# A helical minibinder for a Rikenellaceae DUF2693 protein

The starting design was a 90-residue helical minibinder, set against a largely helical site on a DUF2693 domain-containing protein from Rikenellaceae. Every structure and binding outcome described here was predicted by computation rather than measured.

Target sequence: MKRNDLQMIMRRAWTIARTTGKTFNICLVKAWSLYRLTQRMRAGVVRFAYEKADGTLRRAAGTLHEVAATIKGTGRPNDALTIRYYDVEADGWRSFKVENFVTVY

Starting binder: EMTEKTREMARQMVLILIEMVRDNDDPKDAAEDEKILKDVLKAAPSAKSVAELKRYLKRQREKSNNEILDLLYDFFEYVEEEEEEEEEEQ

Predicted starting complex, target first:
Amino acid sequence: MKRNDLQMIMRRAWTIARTTGKTFNICLVKAWSLYRLTQRMRAGVVRFAYEKADGTLRRAAGTLHEVAATIKGTGRPNDALTIRYYDVEADGWRSFKVENFVTVY
Amino acid sequence: EMTEKTREMARQMVLILIEMVRDNDDPKDAAEDEKILKDVLKAAPSAKSVAELKRYLKRQREKSNNEILDLLYDFFEYVEEEEEEEEEEQ
Repeated sequence: MKRNDLQMIMRRAWTIARTTGKTFNICLVKAWSLYRLTQRMRAGVVRFAYEKADGTLRRAAGTLHEVAATIKGTGRPNDALTIRYYDVEADGWRSFKVENFVTVY
Repeated sequence: EMTEKTREMARQMVLILIEMVRDNDDPKDAAEDEKILKDVLKAAPSAKSVAELKRYLKRQREKSNNEILDLLYDFFEYVEEEEEEEEEEQ
């Protein structure tokens, strides 16, 4: 973990806390789990789950490994609000809001 | 004065941060960050108020060019605002 990563983790924790109303420490642990997810995805495929906008669960197999050159858009691939990943089963890019993250398998 | 709820929340937050900084890719940075956080963990039970803890963090920031101290200061500034609001409501 680099020092810039710590700043992003703290920003994500505040985002989750503002959105969900949960205590900051719960949100900090969740933001840390998201950091570990993104680090693992840079190394390979990771299985994880999050809630979709309609409230249903998505179980994903996602990666960021060797895909940085194909990330499209005007903004950053990941920020304090969302996580983007390449879904290997759907063969395409997907994203989820940080507050909707559930767990890594 | 610092409530027991605020004191326990602060202690748990610092313990979480200690676990997080141990994952640093640079072992020198990890050791520096962990030492700072452990010093805060030791000083927090002695603080009588959030304001006293903020002053401690400011003094440590003057001795160390480490942004972790800024993150802690900002967090406790937020906590202090909540405690001031509670006093005004009484």

Binder helix 1 laid M13, I16 and M20 along a mostly nonpolar surface that included target I9, F24, L28 and W32. Binder D23 and N24 held the target's N-terminal M1, while D29, E32 and D33 of helix 2 formed salt bridges with target R3. Helix 4 covered target L6, W14 and F24. Each new design was made from the best so far, the incumbent, and compared with it.

## Helix 1 and its neighbours

The first design combined M to I at position 20 with E to N at position 32. Predicted engagement of the target waned. Binder M20 had nestled among target M1, I9, L28 and W32, and binder E32 had paired with target R3. The variant could not be placed reliably, and this design alone could not show which substitution was responsible.

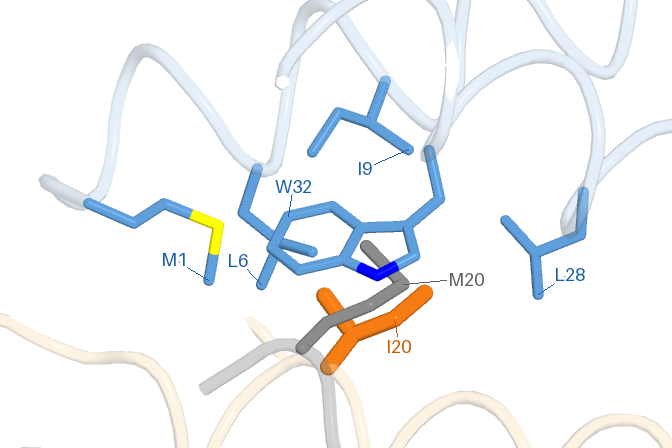
M to I at binder position 20 beside target M1, L6, I9, L28 and W32, with the old side chain gray, the new one orange and target residues blue. Here and below, any dashes link polar atoms that lie close in one sampled model; only those that persist from model to model count as bonds in the text.

With M to A at position 13, the interface was predicted to bind about as well as before. Methionine had rested on target F24, whereas alanine only grazed target L28. Elsewhere, binder F75 left target W14, but binder L17 reached target L28 and binder L71 reached target M10. A long side chain at 13 appeared dispensable, and the starting design remained the incumbent.

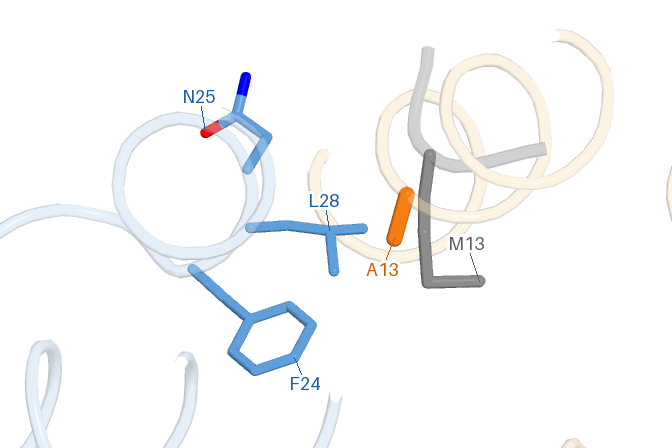
M to A at binder position 13, with target F24, N25 and L28.

Introduced alone, M to I at position 20 tightened predicted binding. Isoleucine kept the same partners, target M1, I9, L28 and W32, while binder L17 gained target L28 and binder D25 formed hydrogen bonds with the backbone of target M1. A stiffer, branched side chain may have seated this region better. The design became the incumbent, and it implicated the loss of binder E32 in the first result.

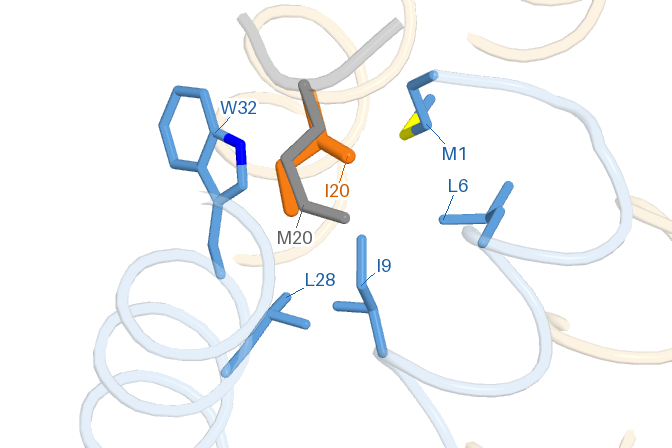
M to I at binder position 20, with target M1, L6, I9, L28 and W32.

## The loop and the contacts around target R3

The design carrying N to V at position 24 was predicted to engage the target less well. In the incumbent, this loop asparagine only brushed target M1, K2 and R3, and valine brushed M1 alone. Binder D29 stopped packing against target R3, although binder N66 gained a hydrogen bond to it and binder D23 settled against target M1. These mixed changes did not clearly explain the decline.

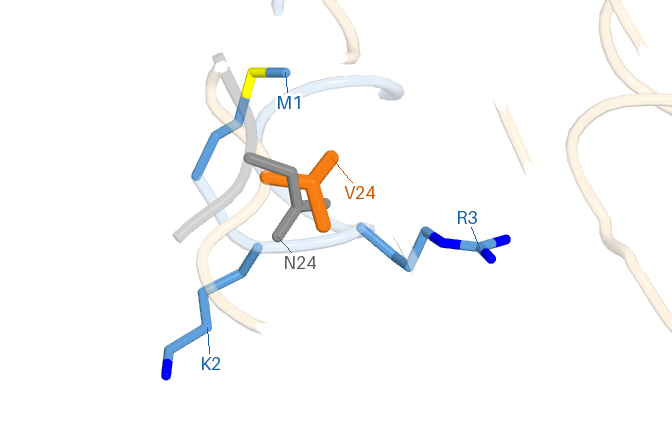
N to V at binder position 24, with target M1, K2 and R3.

For E to K at position 32, the modelled interface bound far worse. Glutamate had formed a salt bridge with target R3, and the lysine variant had no dependable placement. Putting a positive charge beside the arginine probably replaced attraction with repulsion.

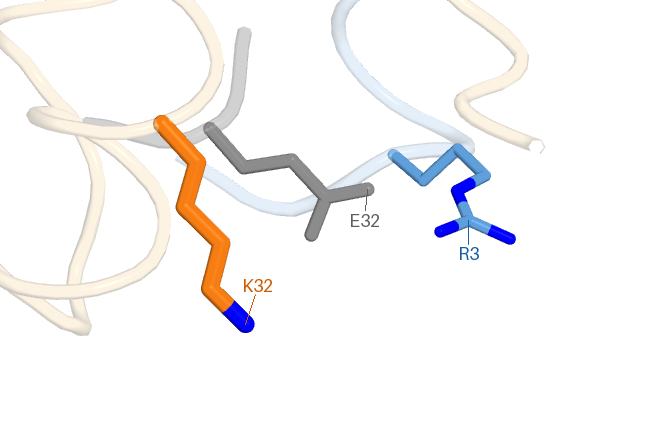
E to K at binder position 32, with target R3.

Together, D to Y at position 25 and E to N at position 32 greatly loosened predicted binding. Binder D25 had held the backbone of target M1, and binder E32 had attracted target R3. Both negative charges were now gone, and the binding geometry became uncertain. Position 32 was already suspect, but the tyrosine's share could not be separated.

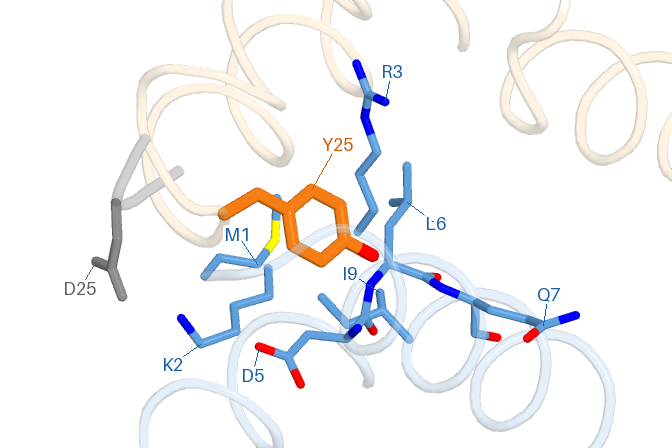
D to Y at binder position 25, with the variant laid onto the earlier design's pose near target M1, K2, R3 and L6.

Predicted engagement fell sharply with N to G at position 24 and N to D at position 66. Both loop asparagines had made only glancing contact, binder N24 with the target's first residues and binder N66 with target R3. No trustworthy complex emerged. Glycine can make a loop more flexible, but such light contacts did not account for so large a loss.

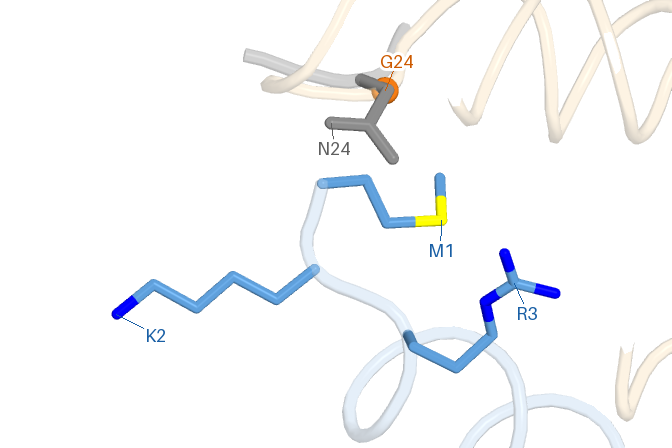
N to G at binder position 24, with target M1, K2 and R3.

## Across helices 1, 2 and 4

With D to A at position 29 and Y to F at position 78, the interface was predicted to bind much worse. Binder D29 had lain against target R3 and formed a salt bridge with it, while binder Y78 had rested on target W14. The variant lacked a well-defined position on the target. Removing a carboxylate was chemically more drastic than removing a hydroxyl, but neither substitution was tested alone.

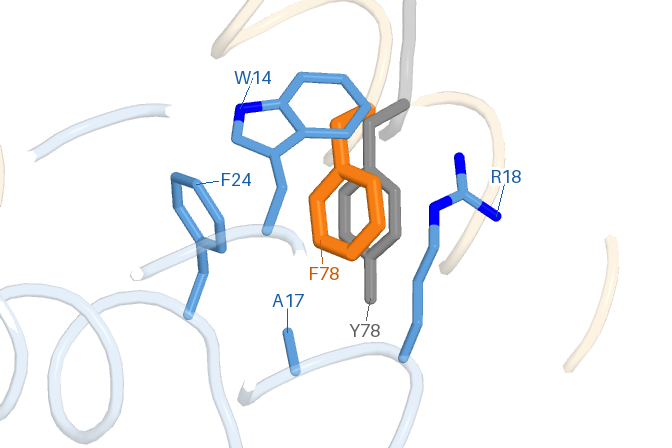
Y to F at binder position 78, with target W14, A17, R18 and F24.

The pairing of M to T at position 13 and K to E at position 28 greatly tightened predicted binding. Threonine kept the contact with target F24 using a smaller side chain. Binder M9 lost its backbone hydrogen bond to target N25, while binder Q12 came to rest on that residue and binder D23 on target M1.

Neither lysine nor glutamate at binder position 28 touched the target consistently, though a more negative helix 2 might suit the target's basic N terminus. The credit could not be divided, and both substitutions passed into the new incumbent.

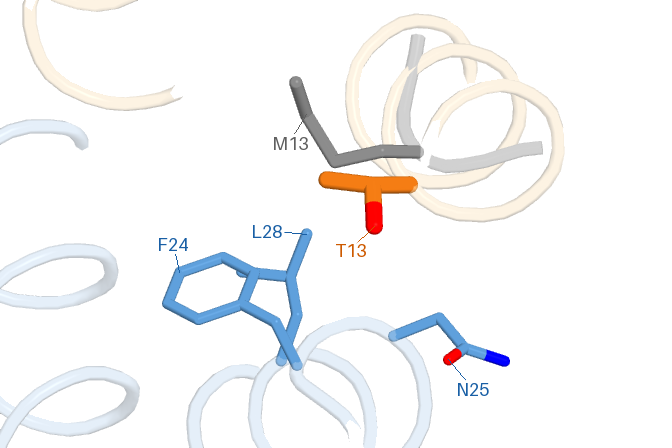
M to T at binder position 13, with target F24, N25 and L28.

Predicted engagement persisted almost unchanged after N to D at position 24. Aspartate brushed only target M1, losing the asparagine's light contact with target K2 and R3. Binder D29 and E32 also lost their salt bridges to target R3, suggesting that these particular pairings were not indispensable. The incumbent stood.

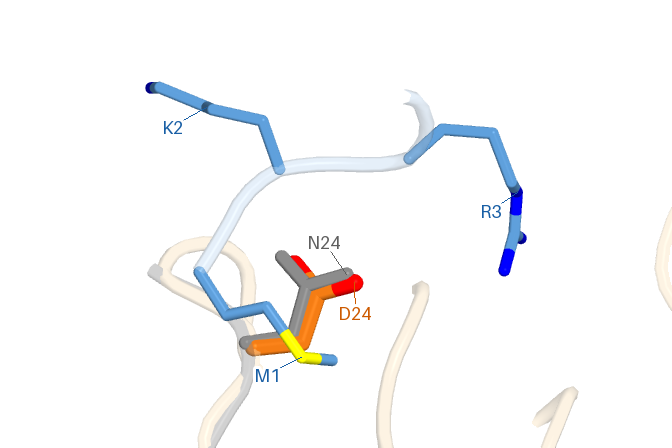
N to D at binder position 24, with target M1, K2 and R3.

For D to Q at position 29, the modelled interface bound much as before. Glutamine still lay against target R3 but could not form a salt bridge. Binder E32 lost its bridge too, and binder I68 left target L6. A neutral polar side chain appeared sufficient at 29, but offered no reason to replace the incumbent.

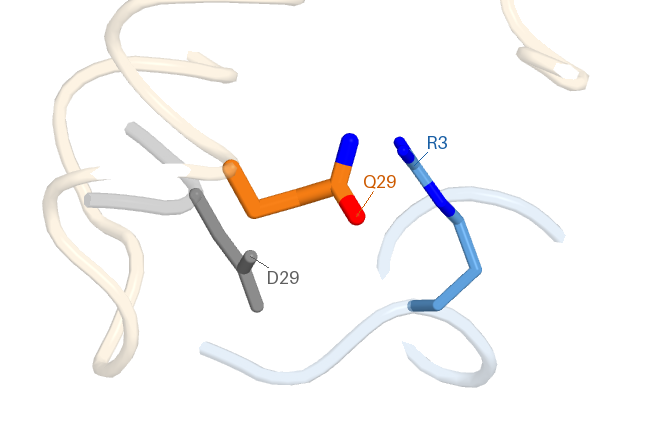
D to Q at binder position 29, with target R3.

The substitution T to W at position 13 severely loosened predicted binding. Threonine had fitted against target F24, whereas the tryptophan variant had no reliable placement. Since alanine, threonine and methionine had all been accommodated, the large, rigid indole probably exceeded the available space.

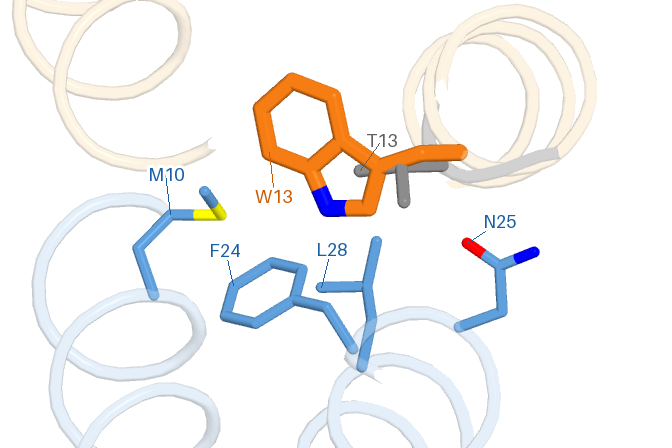
T to W at binder position 13, with target M10, F24, N25 and L28.

With D to A at position 33, predicted engagement waned steeply. The aspartate's salt bridge to target R3 vanished, and alanine made no lasting contact. Binder D29 also released target R3, and binder D23 stopped packing against target M1. This suggested that binder D33 anchored the arginine and helped organize the contacts around it.

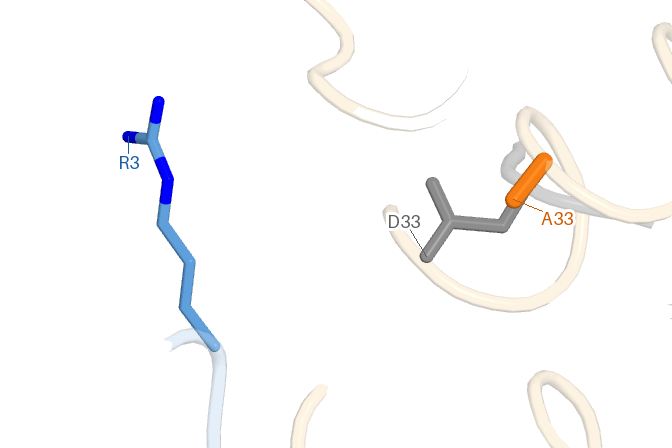
D to A at binder position 33, with target R3.

## Helix 4 and the target's aromatic patch

For Y to R at position 78, the interface was predicted to bind better. Tyrosine had touched target W14 and F24. Arginine kept only W14 and brought a like charge near target R18, but its flat, charged head can interact favorably with a tryptophan ring, which may have outweighed that repulsion. Binder M9, F75 and E82 gained contacts with target F24, M10 and W14, respectively, while binder I68 left target L6. This design became the incumbent.

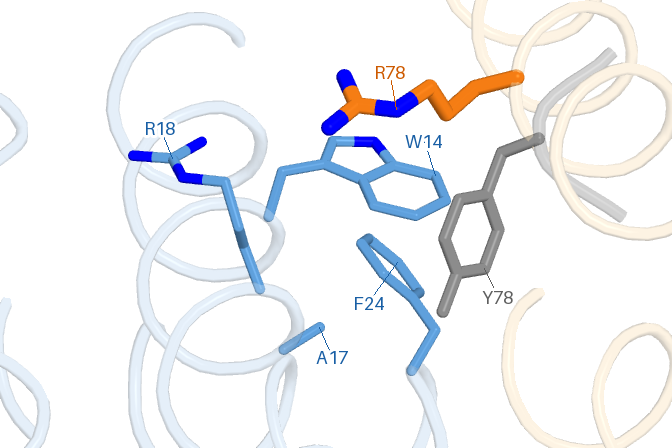
Y to R at binder position 78, with target W14, A17, R18 and F24.

Combining E to P at position 19 with L to E at position 71 loosened predicted binding. Binder position 19 had no persistent target contact before or after, but proline can distort a helix. Binder L71 had covered target L6 and M10, and glutamate exchanged these for packing and a hydrogen bond with target Q7. Binder I20 also lost target I9. Either a disturbed helix or lost nonpolar packing could have been responsible.

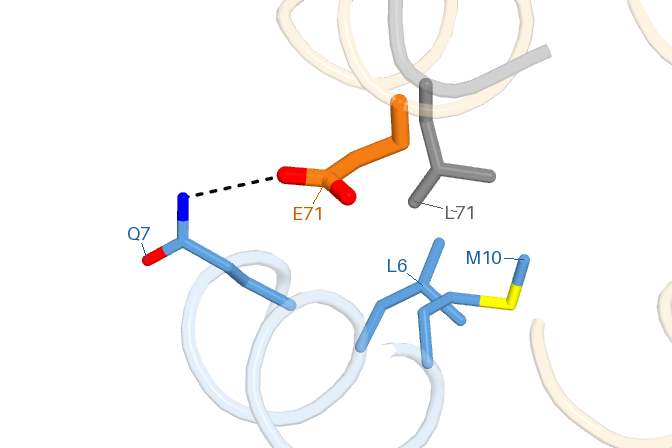
L to E at binder position 71, with target L6, Q7 and M10.

## The loop beside the target's N terminus

Predicted engagement declined with D to Y at position 25 alone. Aspartate had made hydrogen bonds to the backbone of target M1 and a salt bridge with target K2. Tyrosine instead lay against target M1 and L6. Binder I20 shifted from target I9 and L28 toward L6, and binder D23 lost its backbone pairing with target M1. The added nonpolar contact apparently failed to repay the loss of the polar network.

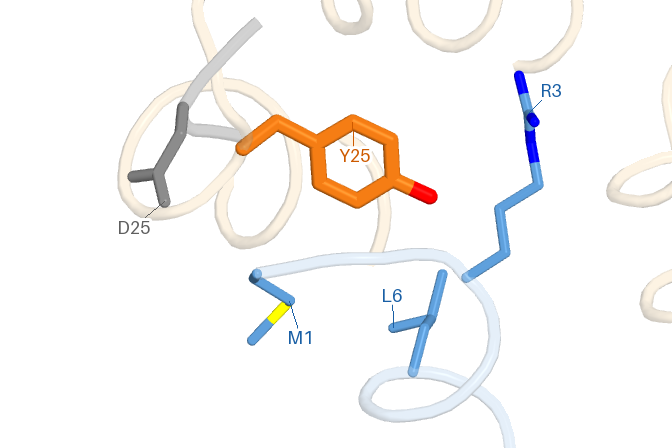
D to Y at binder position 25, with the old binder laid onto the new pose near target M1, R3 and L6.

With N to I at position 24, the modelled interface bound about equally well. Isoleucine only grazed target M1, where asparagine had also brushed K2 and R3. Binder D25 gained packing against target M1, and binder E82 left target W14. Because the similar valine had fared worse in an earlier background, no simple side-chain rule explained this position. The incumbent was retained.

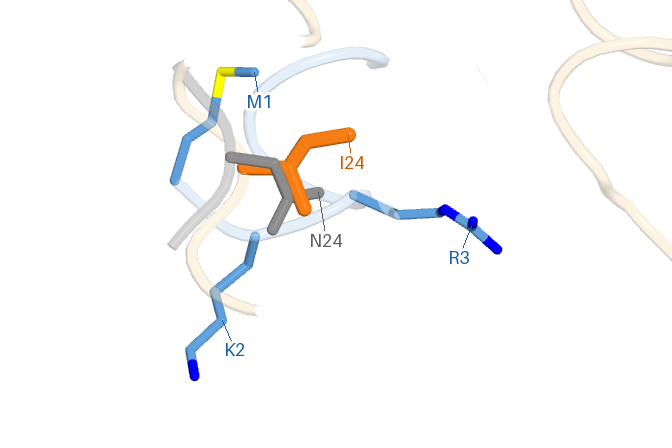
N to I at binder position 24, with target M1, K2 and R3.

## What the target wants from a binder

The best design carried M to T at position 13, M to I at position 20, K to E at position 28 and Y to R at position 78. Its interface was modelled with confidence, and it was predicted to bind far better than the starting design.

Final binder: EMTEKTREMARQTVLILIEIVRDNDDPEDAAEDEKILKDVLKAAPSAKSVAELKRYLKRQREKSNNEILDLLYDFFERVEEEEEEEEEEQ

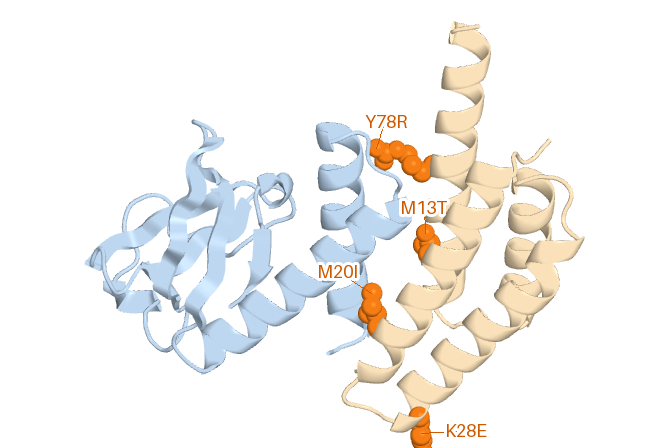
The whole final complex, with the target pale blue, the binder pale orange and side chains that differ from the start as orange spheres.

The predictions favored a closely fitted nonpolar core. Binder I16, L17 and I20 met the surface around target L28, with isoleucine preferred to methionine at 20. Binder L71 and F75 covered target L6, M10, W14 and F24. Position 13 accepted modest side chains, with threonine doing best in company with binder E28. At 78, arginine was preferred to tyrosine against target W14.

At the target's basic N terminus, the predictions favored acidic partners. Binder D23 and D25 held target M1, D25 also paired with target K2, and binder D33 secured target R3. Glutamate remained the preferred residue at 32, although its salt bridge was absent from the final model. Position 29 tolerated glutamine, and no substitution at 24 helped.

The changes to avoid, by these predictions, were tryptophan at binder position 13, tyrosine at 25, removal or reversal of the charge at 32, and alanine at 33. Proline at 19 and glutamate at 71 were also unfavorable as a pair.